Client: The target is a UspA domain-containing protein from Paenibacillaceae, possibly one domain of it: MENKEKFMVCVYYGPNGERLIRRGGELAKLFRCPLFVLSVIPVQEDALDTEQKQMMAAWKLKCKEWGATFIVKSNENRKASEIIAETANHLQITQLIIGQSGQTRWQEITHGSFVNELLNRIEETDLHIVAV

The starting design is an 82-residue minibinder: MRRLARYVDADAVYDVPLRPGYLPIVIIDYDPATGRRRVHIVPVRDTPAGRRFLRRYVRRLRRRRGPGRRVRVIPVTAADAR

Co-folded model of the target and the binder:
């Protein structure tokens, strides 16, 4: 069977990034399809502080473990949702995966707004939310 | 117009996208041996292709089953949205 799926997981700083990558990896393995992991950061990668760089390195190792392609993009003055949608369209992602937990302090209002922004910007891409 | 419904499972609250042309689906994968519950919010297209994707998703989760493991598929209705 040719698998037409391409999965992309979006990770943000916080305690759940590695867990979300693992959940995405498990799903991509079930579908035998490519997995991409996107991290959108407000600055260039070399300008991250020590803790952020360590977290990024841990995500890169987790991606290697699951055979996922890790992508870092800087949004600077653009919304993260815009960068995510452009990346999904460019890579022809079919399933976009984001996490949700009580530990994700994107603010409850900000989280709902972020999901709505994504929904407004994606057309052909399905949106999954995975509890982490 | 509401773009997100809320799904309550135990004391956890999840956002469920209410997207035109999609079925808002929650999947709960429970392993009683470990007590682990994994919640997936998987809106699927209300088309034969989307329903095929959902069937494939559920089938593959169930194939990993150990004894007593349960995979529940819950369509979220307008009455469940809060």
């Amino acid at each position: 069977m040719e698998n037409k799926e391409k999965f992309m997981v979006c990770v943000y700083y916080g305690p759940n990034g590695e867990r979300l990558i693992r959940r995405g990896g498990e799903l991509a393995k079930l579908f035998r399809c490519p997995l991409f992991v996107l991290s959108v950061i407000p600055v260039q990668e070399d300008a991250l502080d020590t803790e952020q760089k360590q977290m990024m390195a841990a995500w890169k190792l987790k991606c290697k473990e699951w055979g996922a392609t890790f992508i870092v993009k800087s949004n600077e003055n653009r919304k993260a949702s815009e960068i995510i949608a452009e990346t999904a369209n460019h890579l022809q992602i079919t399933q976009l995966i984001i996490g949700q937990s009580g530990q994700t302090r994107w603010q409850e209002i900000t989280h709902g707004s972020f999901v709505n922004e994504l929904l407004n910007r994606i057309e052909e891409t399905d949106l999954h939310i995975v509890a982490v | 117009m509401r773009r997100l419904a809320r799904y309550v499972d135990a004391d956890a609250v999840y956002d469920v996208p209410l997207r035109p042309g999609y079925l808002p689906i929650v999947i709960i994968d429970y392993d009683p041996a470990t007590g682990r519950r994994r919640v997936h919010i998987v809106p699927v297209r209300d088309t034969p292709a989307g329903r095929r994707f959902l069937r494939r998703y559920v089938r593959r989760l169930r194939r990993r089953r150990g004894p007593g493991r349960r995979v529940r598929v819950i369509p979220v209705t307008a009455a469940d949205a809060r």

Where do they meet?

Consultant: The binder's fourth strand pairs with the target's last strand at Ile129 and Ala131. The binder's helix lies against target Leu27, Leu30 and Phe31, while its second strand and the following loop reach target His111 and Leu119. Nothing here has been assayed: the structures and all effects on binding are a model's predictions.

Client: What does R60L do in the binder's helix?

Consultant: It is predicted to bind more tightly and becomes the working design. Arg60 touched target Leu30 and hydrogen-bonded to its backbone. Leucine gives up that bond but nestles against Glu26, Leu27 and Leu30, suggesting that this largely greasy helix face prefers a nonpolar partner.

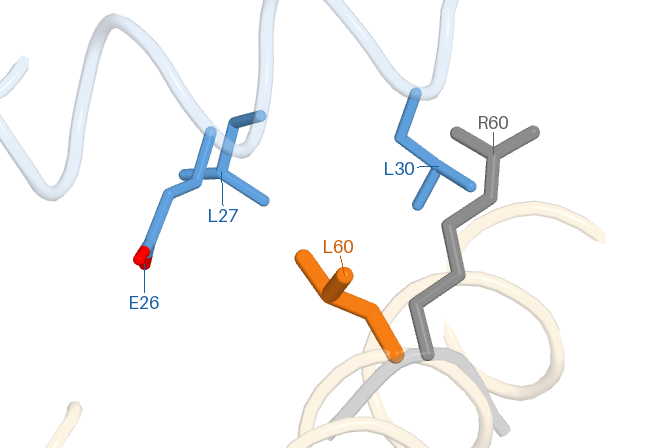
R60L beside target Glu26, Leu27 and Leu30, with the old binder laid onto the new pose, the old side chain gray, the new orange and target residues blue. Dashes in these pictures mark polar contacts in a single prediction; a bond that most other predictions lack is treated as absent in the text.

Client: And Y22E, in the third strand?

Consultant: That is predicted to bind much more weakly, so Tyr22 stays. The tyrosine rests on target Asp126 and hydrogen-bonds to it. With glutamate, the model cannot place the binder reliably. Losing the ring and bringing like charges together could both contribute.

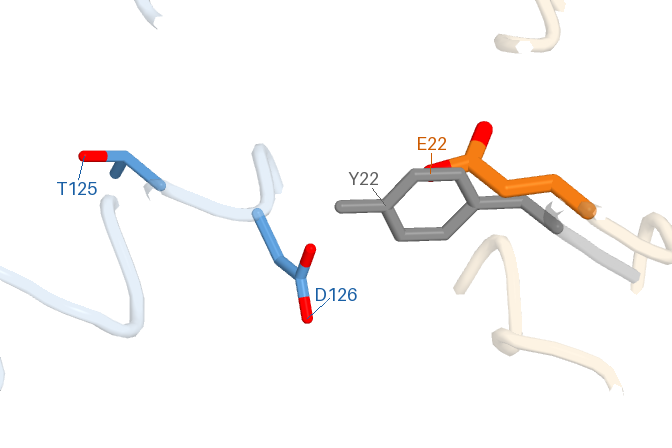
Y22E with target Thr125 and Asp126.

Client: What about V39K, in the fourth strand?

Consultant: Predicted binding is far weaker, and we keep valine. Both residues make a backbone hydrogen bond with target Ala131, and lysine even adds packing there. Elsewhere, binder Asp15 loses its backbone bond to target Gln100. The contacts hardly explain so large a drop, though valine generally suits strands better.

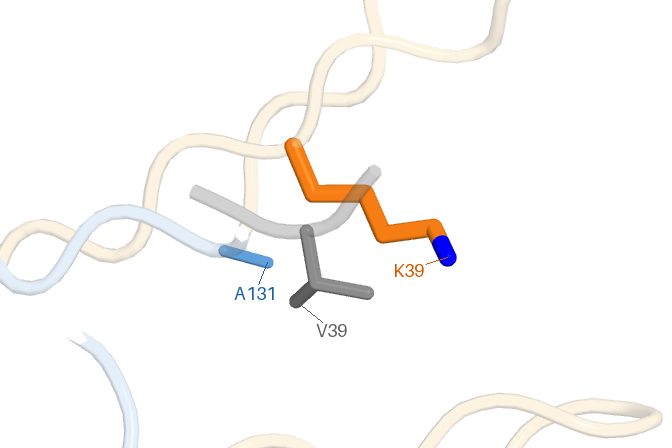
V39K next to target Ala131.

Client: How does Y22W fare?

Consultant: It too is predicted to bind much more weakly and is dropped. Tryptophan lies against target Leu119 in place of Asp126, and the binder shifts. Since both replacements lose the tyrosine's hydroxyl, its hydrogen bond may help hold this pose; an aromatic ring alone seems insufficient.

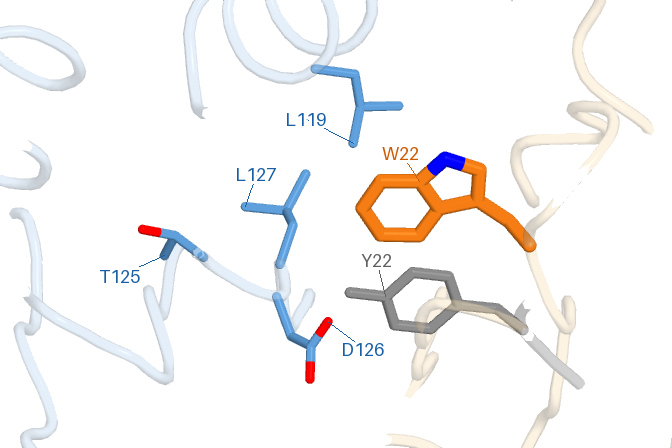
Y22W among target Leu119, Thr125, Asp126 and Leu127.

Client: What happens with Y14V, in the second strand?

Consultant: The model predicts far weaker binding, so Tyr14 remains. Tyrosine leans on target Ala131, whereas the valine variant has no dependable docked position. The short side chain may leave a gap at this end of the interface.

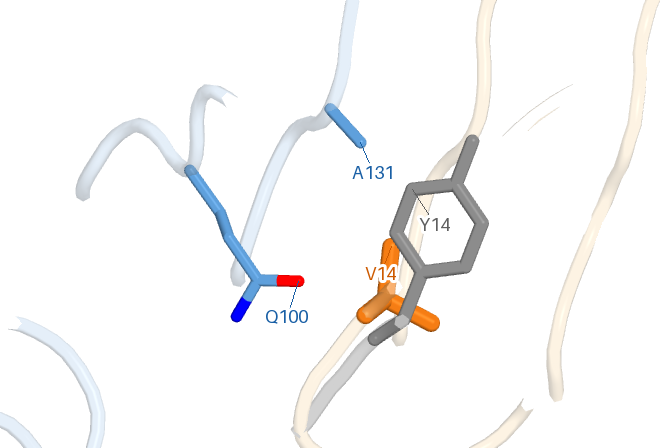
Y14V near target Gln100 and Ala131.

Client: Back in the helix, what about L60M?

Consultant: It is predicted to bind about as tightly, and the working design keeps leucine. Methionine meets the same target residues, Glu26, Leu27 and Leu30. Nonpolar character seems to matter more here than exact shape.

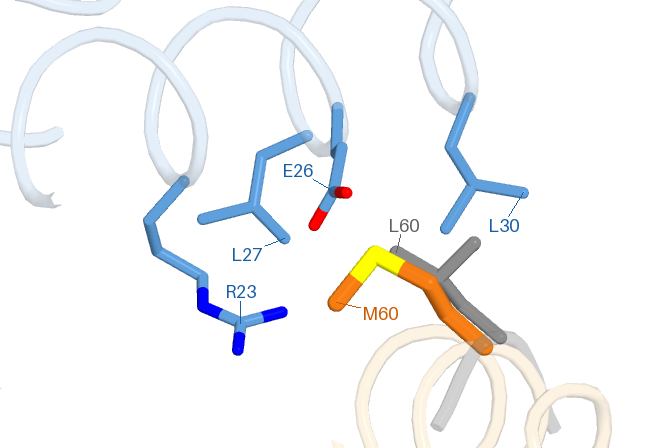
L60M with target Arg23, Glu26, Leu27 and Leu30.

Client: What does P43F do in the fourth strand?

Consultant: This step is predicted to bind more tightly, so Phe43 joins Leu60 in the working design. Proline sat against target Asp126, Leu127 and His128. Phenylalanine reaches a hydrophobic cluster of Val115, Leu119, Leu127 and Ile129, and forms a backbone hydrogen bond with Leu127. Proline has no amide hydrogen to donate, so replacing it plausibly extends the strand pairing.

The binder also shifts. Its Tyr14 now meets target Trp106, and the backbones of its Val13 and Asp15 bond to target Gln103 and Thr110, while its Leu4 leaves target Gly112 and Val115.

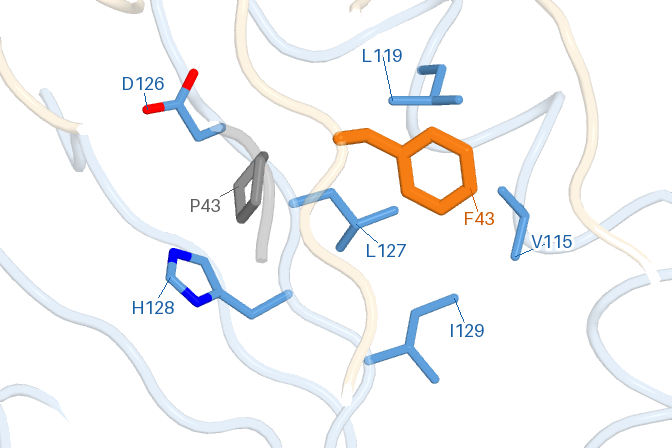
P43F amid target Val115, Leu119, Asp126, Leu127, His128 and Ile129.

Client: And G50N, in the binder's helix?

Consultant: Binding is predicted to be much weaker, and glycine stays. Gly50 only grazes target Asp126, yet with asparagine the model finds no trustworthy arrangement of the pair. There may be no room for that side chain, or the position may need glycine's backbone freedom.

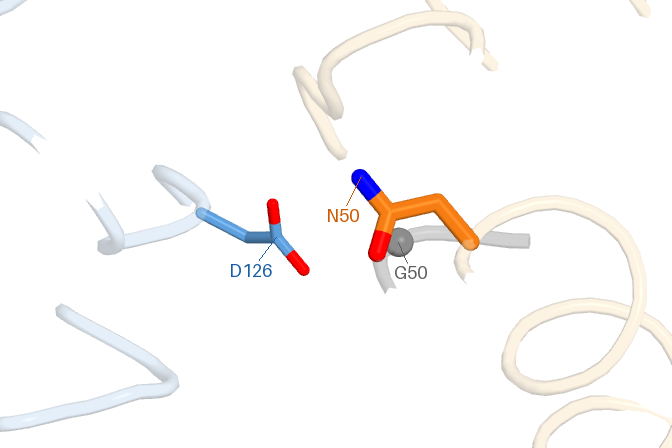
G50N close to target Asp126.

Client: What about Y57N, further along that helix?

Consultant: It is predicted to bind more weakly, so we retain Tyr57. The ring covers target Leu27 and Phe31, while asparagine reaches only Phe31. New hydrogen bonds appear elsewhere, but a small polar residue probably leaves too much of this hydrophobic patch uncovered.

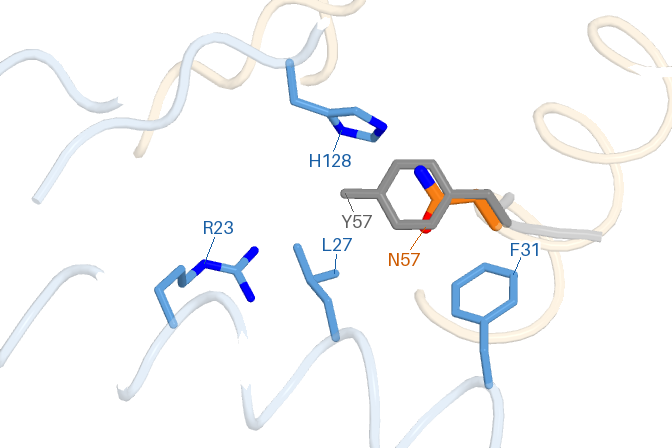
Y57N with target Arg23, Leu27, Phe31 and His128.

Client: How does R65A, in the loop after the helix, compare?

Consultant: Predicted binding is essentially unchanged, and Arg65 stays. Neither residue makes lasting contact with the target, which likely explains why removing the charge matters so little.

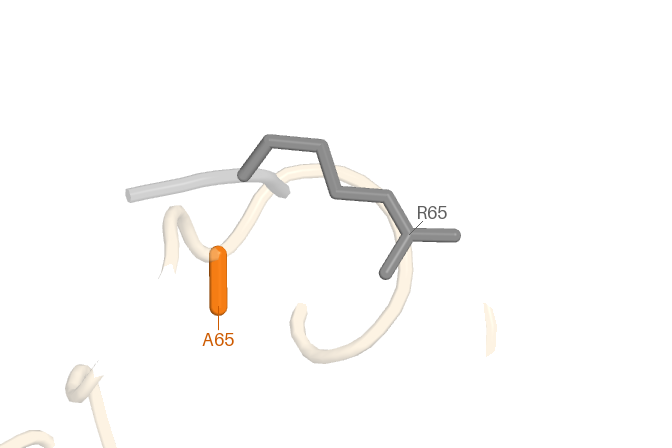
R65A, with no target residue near enough to draw.

Client: And R2L, at the binder's amino end?

Consultant: It is predicted to bind about equally well and is not carried forward. Arginine hydrogen-bonds to the backbone of target His111 and Gly112; leucine rests against Asn116 instead. Either the exchange is even or this end contributes little.

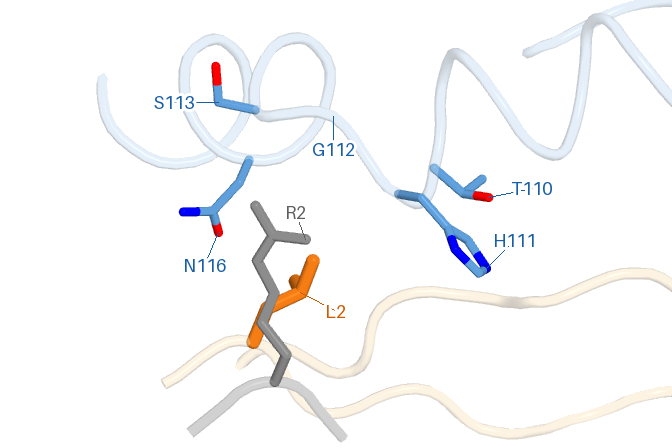
R2L near target Thr110, His111, Gly112, Ser113 and Asn116.

Client: What does H40V do in the fourth strand?

Consultant: The model predicts no real change in binding, so His40 remains. Both side chains lie against target Val130, suggesting that modest packing is enough and histidine's polar ring is dispensable.

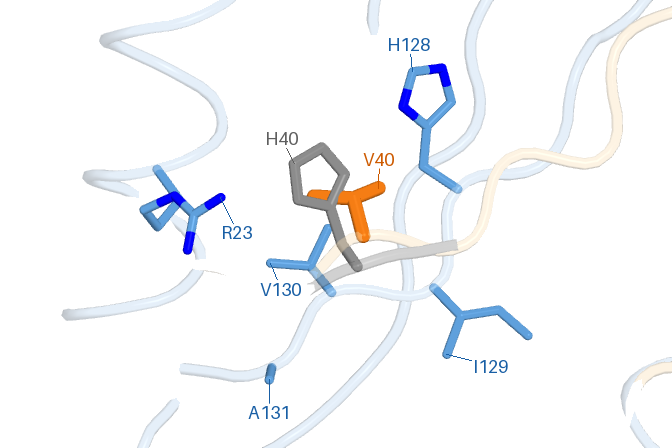
H40V with target Arg23, His128, Ile129, Val130 and Ala131.

Client: What about R19H, in the loop after the second strand?

Consultant: That is predicted to bind about as tightly, and we keep arginine. Arg19 touches target Leu119 and hydrogen-bonds to Asn120. Histidine preserves both interactions and adds packing with Asn116 and Asn120, so a full positive charge appears unnecessary.

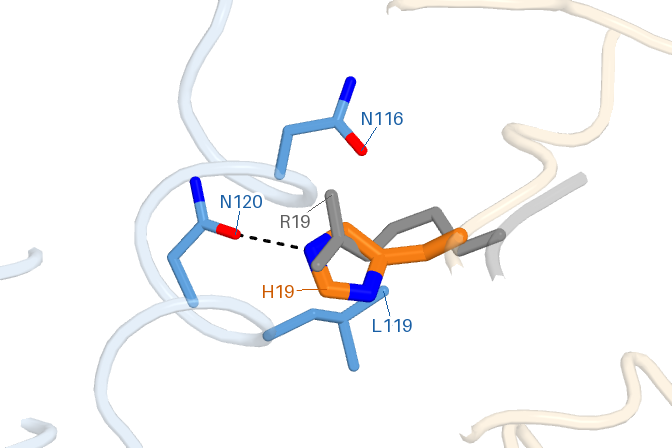
R19H beside target Asn116, Leu119 and Asn120.

Client: How does F53Y fare in the helix?

Consultant: It is predicted to bind more weakly, leaving Phe53 in place. Phenylalanine fits among target Glu5, Phe31, Gln95 and His128. Tyrosine loses the His128 contact and gains no hydrogen bond to the target. Its hydroxyl may push the ring out of a snug site.

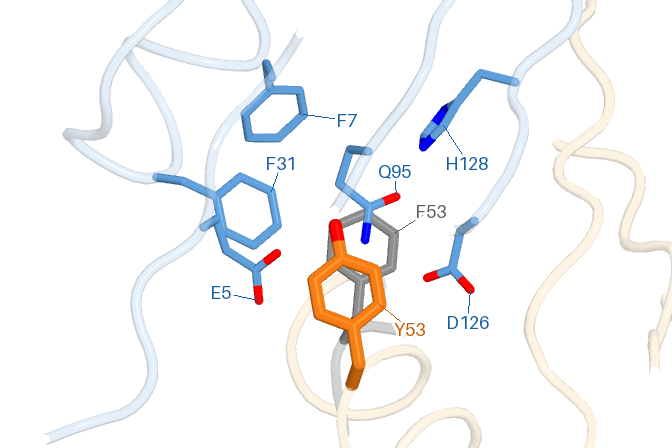
F53Y among target Glu5, Phe7, Phe31, Gln95, Asp126 and His128.

Client: And F43L?

Consultant: Predicted binding is about level, so Phe43 stays. Leucine keeps the backbone bond with target Leu127 and still touches Leu119 and Leu127, though it no longer reaches Val115 or Ile129. This suggests that what both offer over proline, a free backbone amide and a projecting nonpolar side chain, matters more than the ring.

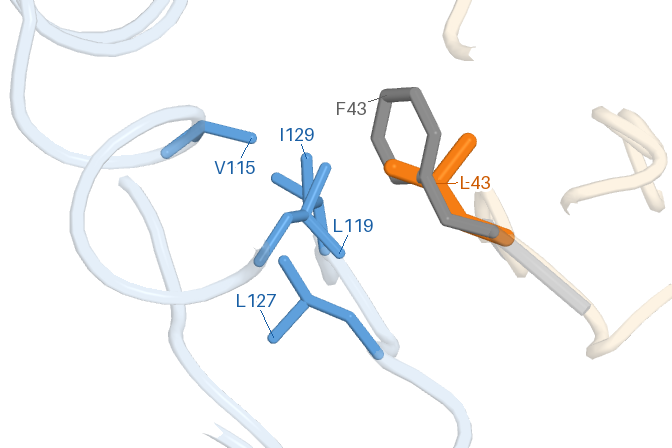
F43L with target Val115, Leu119, Leu127 and Ile129.

Client: What happens with L4V, in the first strand?

Consultant: It is predicted to bind much the same, and we keep leucine. In the current pose Leu4 merely brushes target Thr110 and His111, and valine makes no persistent contact. There seems to be little to lose here.

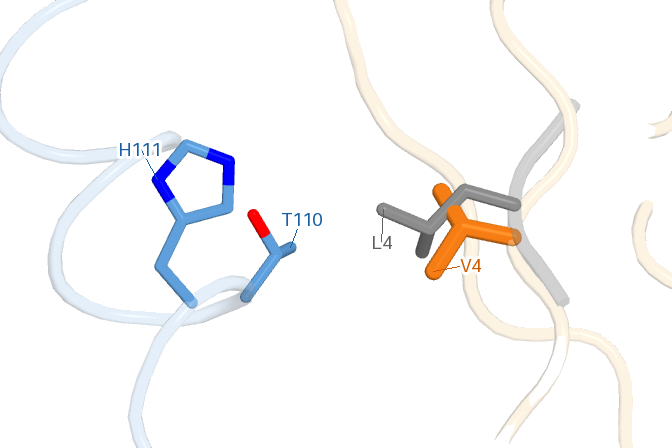
L4V near target Thr110 and His111.

Client: What about V44K, in the fourth strand?

Consultant: The prediction is much weaker binding, so Val44 remains. Both residues only skim target Asp126, and lysine forms no salt bridge with it. Binder Val13 loses its backbone bond to target Gln103, but the contacts leave the size of the drop unexplained. Valine may be supporting the binder's own fold.

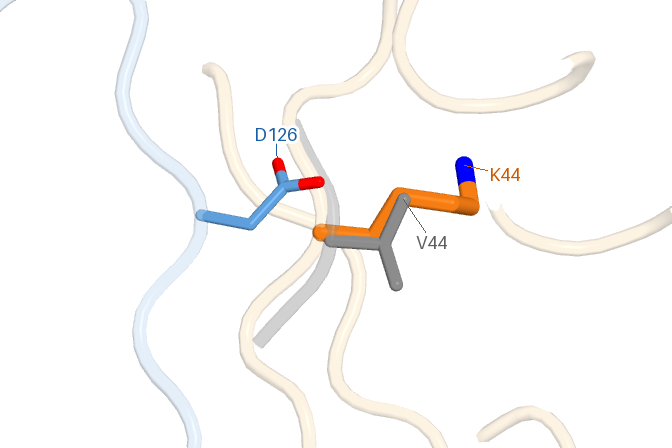
V44K next to target Asp126.

Client: And I41V, in the same strand?

Consultant: It is predicted to bind with similar strength, and isoleucine is retained. Valine preserves both the packing against target Trp106 and the backbone pairing with Ile129. Both are branched, strand-friendly residues, and the extra carbon seems unimportant.

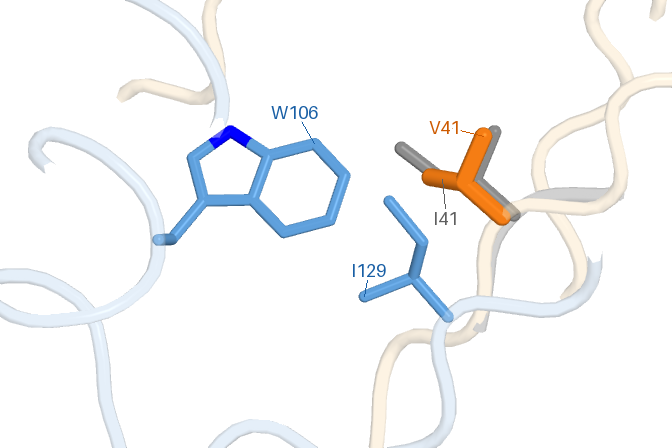
I41V with target Trp106 and Ile129.

Client: What does R19W do?

Consultant: Predicted binding again holds steady, so Arg19 stays. Tryptophan lies across target Asn116, Leu119 and Asn120 but lacks the hydrogen bond to Asn120. That bond appears optional, at least for a side chain that covers this helix surface.

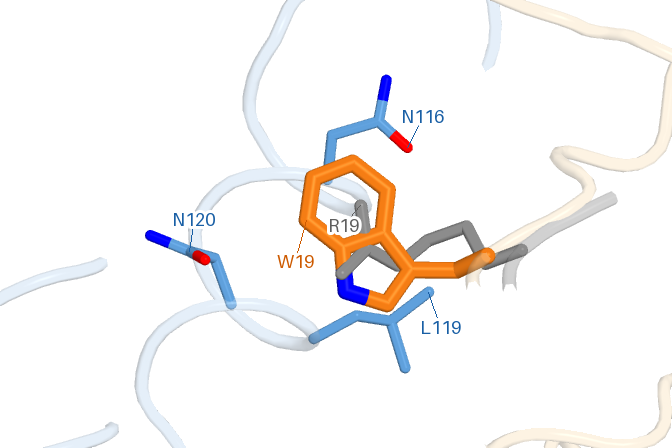
R19W beside target Asn116, Leu119 and Asn120.

Client: Which design comes out best overall?

Consultant: The working design with R60L/P43F. It is predicted to bind much more tightly than the start, and the model is confident of its interface. Its sequence is: MRRLARYVDADAVYDVPLRPGYLPIVIIDYDPATGRRRVHIVFVRDTPAGRRFLRRYVRLLRRRRGPGRRVRVIPVTAADAR

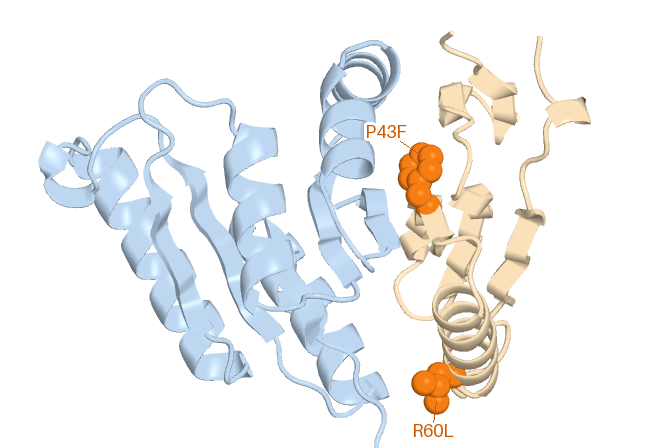
The final complex, with the target pale blue, the binder pale orange and the R60L/P43F side chains as orange spheres.

Client: So what does this target want from a binder?

Consultant: The predictions favor a paired strand with hydrophobic packing on either side. Binder positions 39, 41 and 43 make backbone bonds with target Ala131, Ile129 and Leu127. Valine suits 39, isoleucine or valine suits 41, and 43 does best with phenylalanine or leucine reaching toward target Leu119.

On the binder's helix, they favor phenylalanine at 53, tyrosine at 57 and leucine or methionine at 60, covering target Leu27, Leu30 and Phe31. They also favor keeping binder Tyr14 and Tyr22, although both were tested only before the shift that put them against target Trp106 and Leu119. Binder Asp15 hydrogen-bonds to target His111, and binder Arg45 forms salt bridges with target Glu124 and Asp126, but neither was varied. Binder positions 2, 4, 19, 40 and 65 tolerate the replacements tried.

The predictions argue against proline at 43, arginine at 60, lysine at 39 or 44, a hydroxyl on the ring at 53, and asparagine at 50 or 57. Gly50 and Val44 are worth preserving even though they scarcely meet the target.